The target is a bacterial ATP-binding protein, or possibly one domain of it. Its binding site combines a helical surface with nearby loops and the C-terminal tail. The binder is a nanobody, numbered sequentially along its chain.

Target sequence: MLVSKPMPVITLNRPTIIYLYGLPGSGKSFLARSLVEVISAAHVSADRLRGELFARPRYDTQEEAIINHLMSYIAGEFLRTGVSVVFDTNAARFSQRRQIRDLARKHKADHLLVWLQIDHETAYGRTQQRDRRTTDEKFAQVMTKNIFDNKVVGMQNPKEESYVVVSGKHSFTSQKSALLNKLYQMGLVGSGTVQTNITKPGLVNLVPNPSAGRVDMSRRGITIE

Starting nanobody: QVQLVESGGGLVQAGGSLRLSCAASGSTVSFNSVGWYRQAPGKERELVAAIFPGGLTFYADSVKGRFTISRDNAKNTVYLQMNSLKPEDTAVYYCNFRQFNFIDGSLLSANYWGKGTPVTVSS

All structures and changes in binding here come from computation, with nothing measured in a lab. Each candidate mutates the template, meaning the best design so far, and is compared with it.

## Candidate 1: P53N and F102E

What happens when P53N in CDR2 is paired with F102E in CDR3?

Result: A large predicted loss. The binder's Pro53 packs against the target's Leu70, Tyr73 and Ile224, while Asn keeps only the backbone hydrogen bond to His69. Phe102 lies against the target's Val44, Ile74 and Phe78 and pairs its backbone with Ile222, but Glu retains only Phe78. Both mutations put polar groups on oily surfaces, a plausible cost that cannot be divided between them.

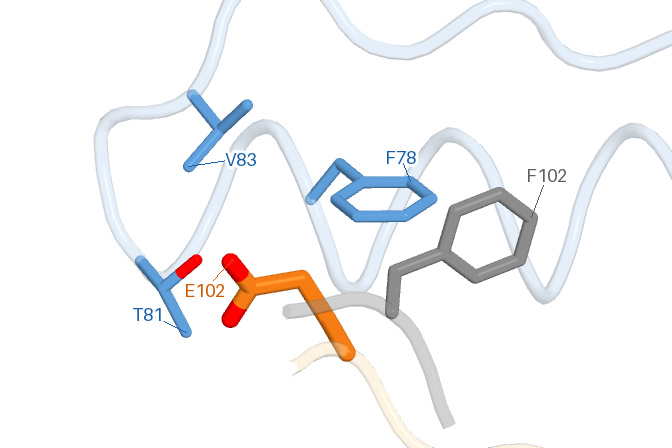
F102E near the target's Phe78, Thr81 and Val83, with the old binder overlaid on the new pose (old side chain gray, new orange, target blue). The close-ups each come from a single predicted structure, whose polar contacts are dashed; the text goes by what most predictions agree on, which may be fewer bonds.

## Candidate 2: G105R

How does G105R, which gives a CDR3 glycine a long, charged side chain, fare?

Result: Predicted binding is essentially unchanged. Gly105 only grazes the target, whereas Arg hydrogen-bonds to the target's Ser40 and rests on Val83 in a shifted pose. These new contacts bring no net benefit, so the template stays.

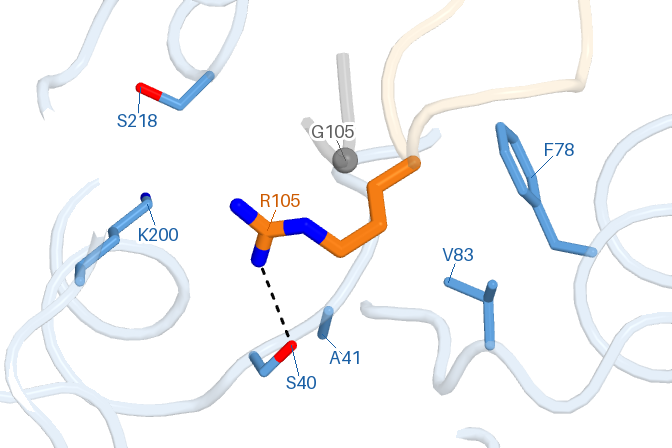
G105R near the target's Ser40, Phe78 and Val83, with the old binder overlaid on the new pose.

## Candidate 3: R98T

What does R98T do at the base of CDR3?

Result: It gives a predicted loss. Arg98 only brushes the target's Glu52 and Leu53, and Thr makes no lasting contact. So faint a contact explains little, though a long, positive side chain may be useful near acidic Glu52.

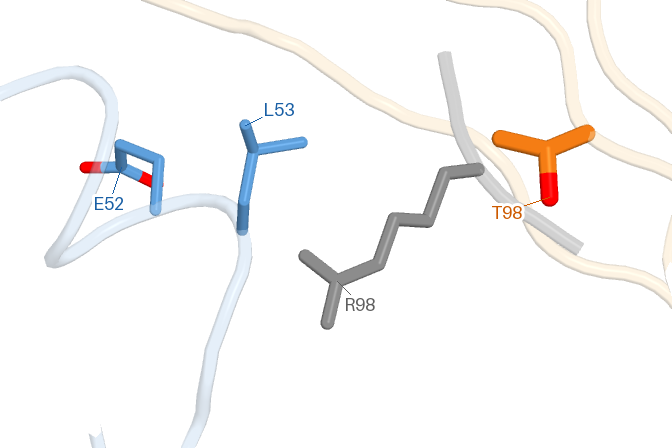
R98T beside the target's Glu52 and Leu53.

## Candidate 4: P53E and R98Q

How do P53E in CDR2 and R98Q in CDR3 work together?

Result: The predicted loss is large. Glu53 keeps the backbone bond to the target's His69 and touches Tyr73, but gives up proline's packing with Leu70 and Ile224. Uncharged Gln98 has no stable contact. Either mutation, or both, could be responsible.

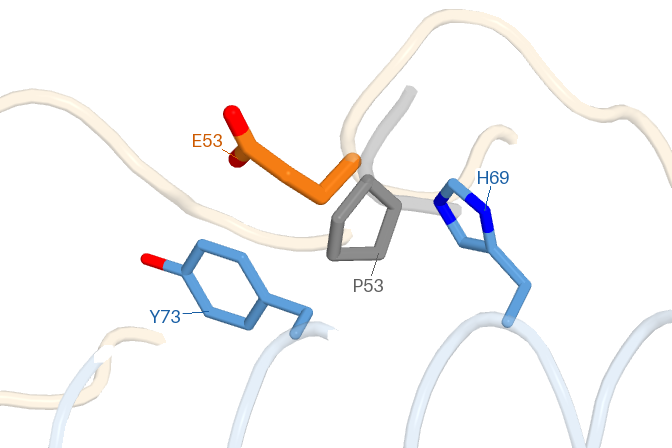
P53E beside the target's His69 and Tyr73, with the old binder overlaid on the new pose.

## Candidate 5: R98L

What about a hydrophobic residue in CDR3, through R98L?

Result: Another large predicted loss. Arginine's light contact with the target's Glu52 and Leu53 gives way to a complex that cannot be modelled reliably. Thr, Gln and Leu all remove the positive charge, which hints that it matters.

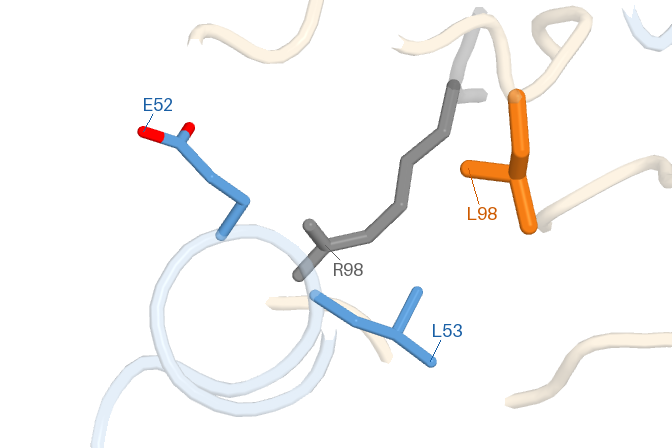
R98L with the target's Glu52 and Leu53.

## Candidate 6: F52I

What follows when F52I swaps a CDR2 ring for a branched side chain?

Result: Binding shows a predicted loss. Phe52 covers the target's Ile66 and Leu70, while Ile touches His69 and Leu70 and lets go of Ile66. The broader ring probably spans this hydrophobic stretch of helix better.

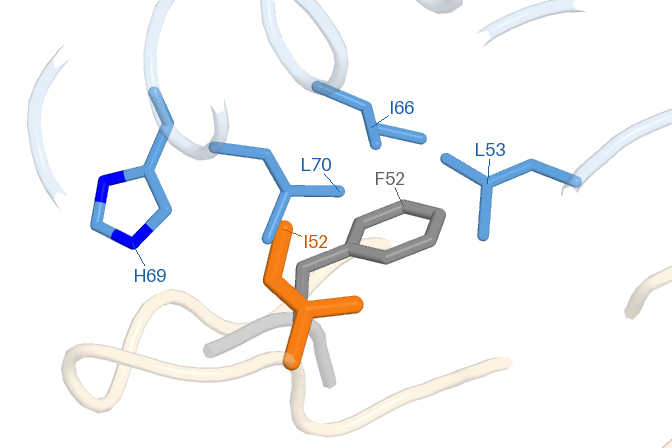
F52I among the target's Leu53, Ile66, His69 and Leu70.

## Candidate 7: L107F

How does the larger CDR3 side chain of L107F affect binding?

Result: The prediction barely moves. Leu107 contacts the target's Leu49 and Glu52, whereas Phe settles against Phe78. The binder shifts, gaining some contacts but losing the one between its Phe100 and the target's Leu53. The trade looks even, and Leu stays.

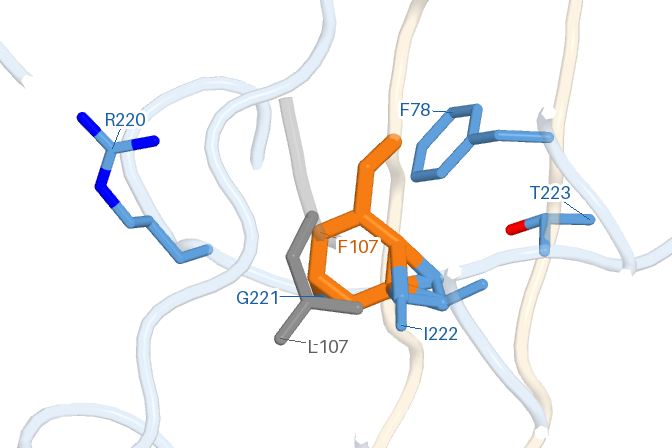
L107F near the target's Phe78 and Arg220 to Thr223, with the old binder overlaid on the new pose.

## Candidate 8: L56R and G105F

What comes of combining L56R in CDR2 with G105F in CDR3?

Result: The pair brings a large predicted loss. In the template, Leu56 leans on the target's His69 and Gly105 skims His43 and Pro201. The mutant has no trustworthy pose, so its contacts cannot reveal which change is at fault.

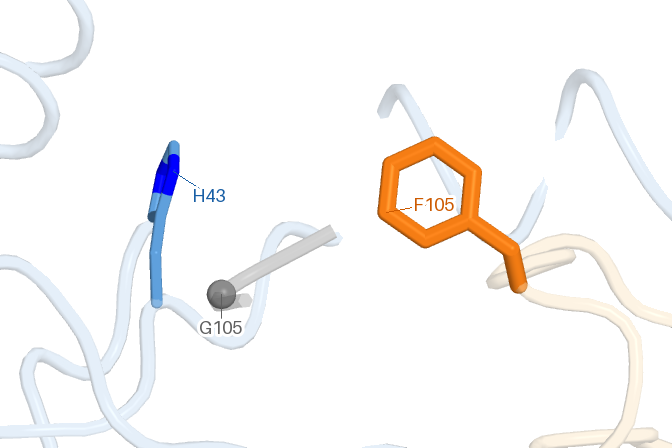
G105F near the target's His43, with the variant overlaid on the earlier design's pose.

## Candidate 9: G54E and S109I

What is the effect of G54E in CDR2 alongside S109I in CDR3?

Result: A predicted gain, and both mutations enter the template. Gly54 hardly reaches the target's His69 and Tyr73, but Glu packs against both and hydrogen-bonds to His69, a natural partner for a carboxylate. Ile109 rests on the target's Glu52, which Ser only brushed. The binder's Tyr59 also gains a backbone bond to the target's Gln62. Filling underused space probably helps, though neither mutation is tested alone.

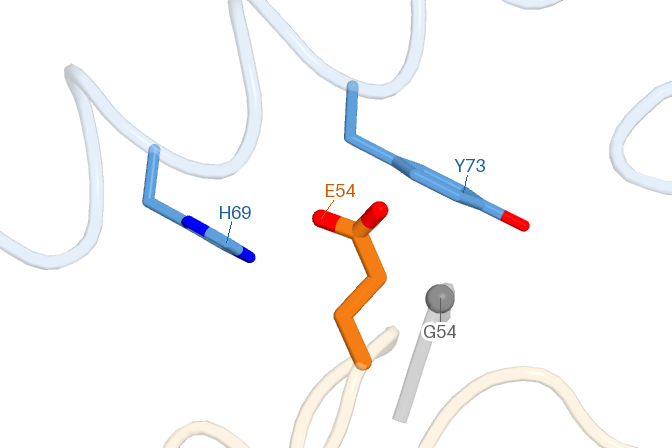
G54E beside the target's His69 and Tyr73.

## Candidate 10: P53V

How does P53V, a small hydrophobic swap in CDR2, compare?

Result: It comes out as a predicted loss. Val still touches the target's Tyr73, but drops proline's contact with Leu70 and its backbone bond to His69. Similar size and greasiness are apparently not enough.

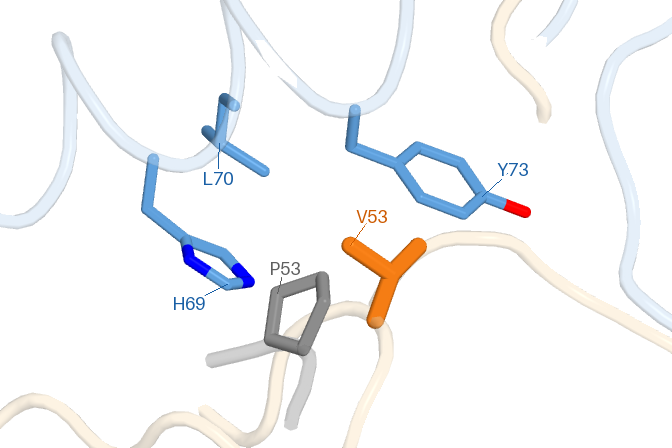
P53V with the target's His69, Leu70 and Tyr73.

## Candidate 11: P53W

And what does a much bigger residue do there, with P53W?

Result: This time the predicted loss is large. Trp preserves packing with the target's Leu70 and Tyr73, yet the His69 backbone bond disappears. No single missing contact is common to all four replacements in these comparisons, so proline's compact, rigid ring may matter by shaping the loop.

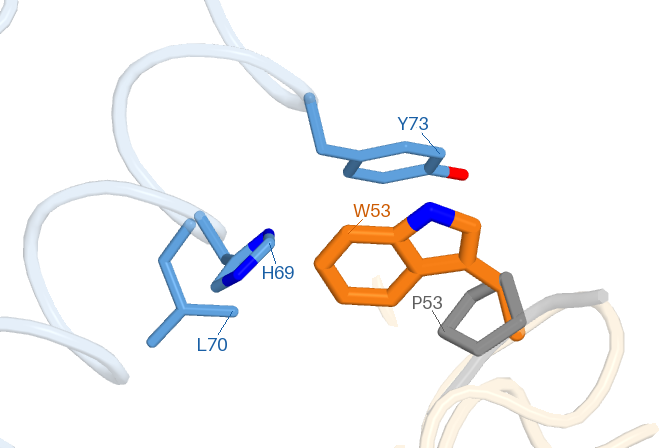
P53W with the target's His69, Leu70 and Tyr73, the old binder overlaid on the new pose.

## Candidate 12: S106E

What does adding a negative charge to CDR3 with S106E do?

Result: It yields a predicted gain and is carried forward. Ser106 has no consistent contact, and Glu only grazes the target's Phe78, which hardly explains the outcome. The benefit may lie in the shifted pose, where the binder's Asn32 hydrogen-bonds to the target's Tyr73, and its Tyr37 to the backbone of the target's Leu53.

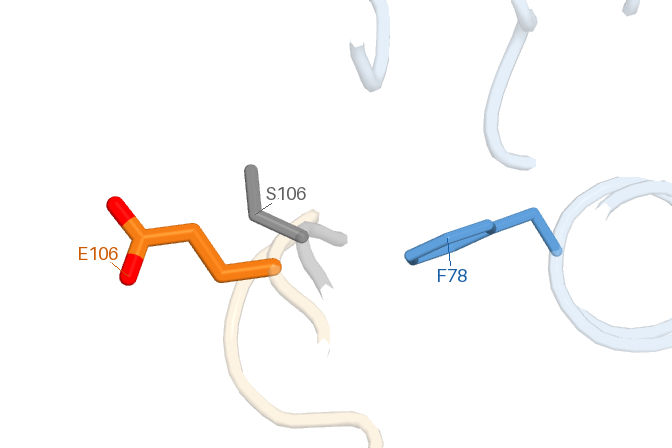
S106E near the target's Phe78, with the old binder overlaid on the new pose.

## Candidate 13: G105V

How does G105V play out in the same loop?

Result: There is a predicted gain, so Val joins the template. Gly105 now sits lightly by the target's Ala42, Phe78 and Val83, and Val packs against Ala41, Ala42 and Val83. A compact nonpolar group seems to suit these small, oily residues. Arg and Phe were tried on an earlier template, Phe with a second mutation, so they are imperfect comparisons.

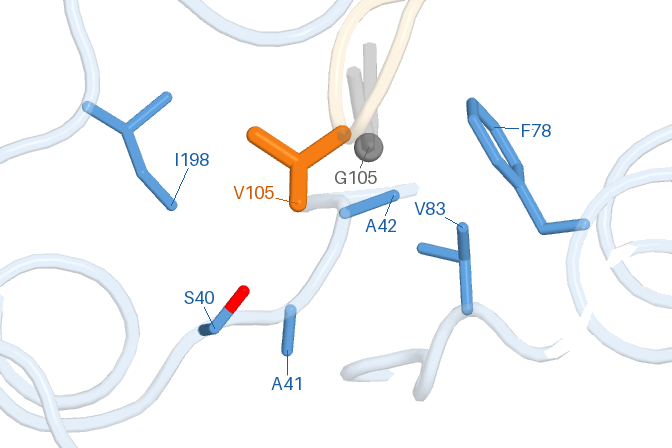
G105V near the target's Ala41, Ala42 and Val83, with the old binder overlaid on the new pose.

## Candidate 14: F58Y and R98K

What do two conservative mutations, F58Y in CDR2 and R98K in CDR3, change?

Result: Predicted binding holds about level, and neither is kept. Tyr58 retains phenylalanine's packing with the target's Phe54 and Ile66, losing Gln62 but adding a hydrogen bond to Arg58. By now Arg98 forms a salt bridge and a hydrogen bond with the target's Glu52, which Lys only brushes. The effects may cancel, or the retained positive charge may suffice.

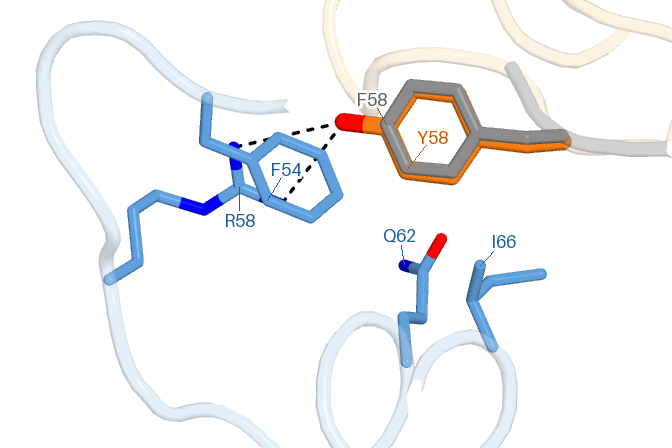
F58Y among the target's Phe54, Arg58, Gln62 and Ile66.

## What the target wants

The best design is candidate 13, carrying G54E, G105V, S106E and S109I. It has a confidently modelled interface and a large predicted gain over the start.

Final nanobody: QVQLVESGGGLVQAGGSLRLSCAASGSTVSFNSVGWYRQAPGKERELVAAIFPEGLTFYADSVKGRFTISRDNAKNTVYLQMNSLKPEDTAVYYCNFRQFNFIDVELLIANYWGKGTPVTVSS

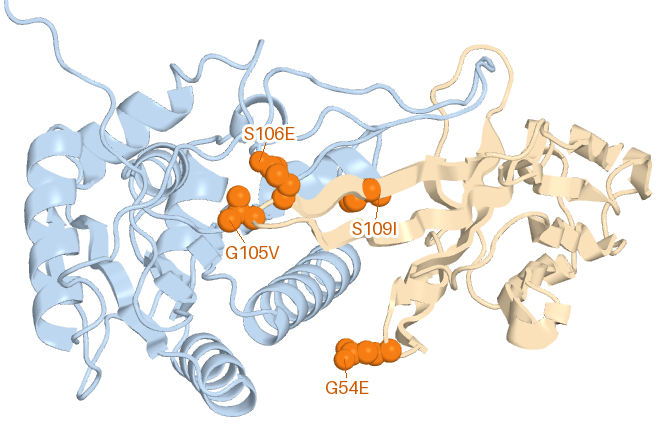
The final complex, with the target pale blue, the binder pale orange and side chains that differ from the start as orange spheres.

Along the target's Ile66, His69, Leu70 and Tyr73, the predictions favor a CDR2 with aromatic Phe52 and rigid Pro53. Glu54 adds a hydrogen bond to His69, though its gain is shared with Ile109. Next door, an aromatic ring at binder position 58 covers the target's Phe54 and Ile66.

In CDR3, they favor a positive residue at 98 facing the target's Glu52, compact Val105 against Ala41, Ala42 and Val83, and Glu106, which ends up bonded to the backbone of Gly221. The binder's Phe100, Phe102 and Leu107 cover the hydrophobic patch around the target's Ile74 and Phe78, while Leu107 and Ile109 pair their backbones with the tail at Gly221 and Thr223.

The predictions argue against replacing the binder's Pro53, shrinking Phe52 or removing the charge at 98. Putting a charge at 102, or combining Arg56 with Phe105, also looks risky, though that evidence comes only from double mutants.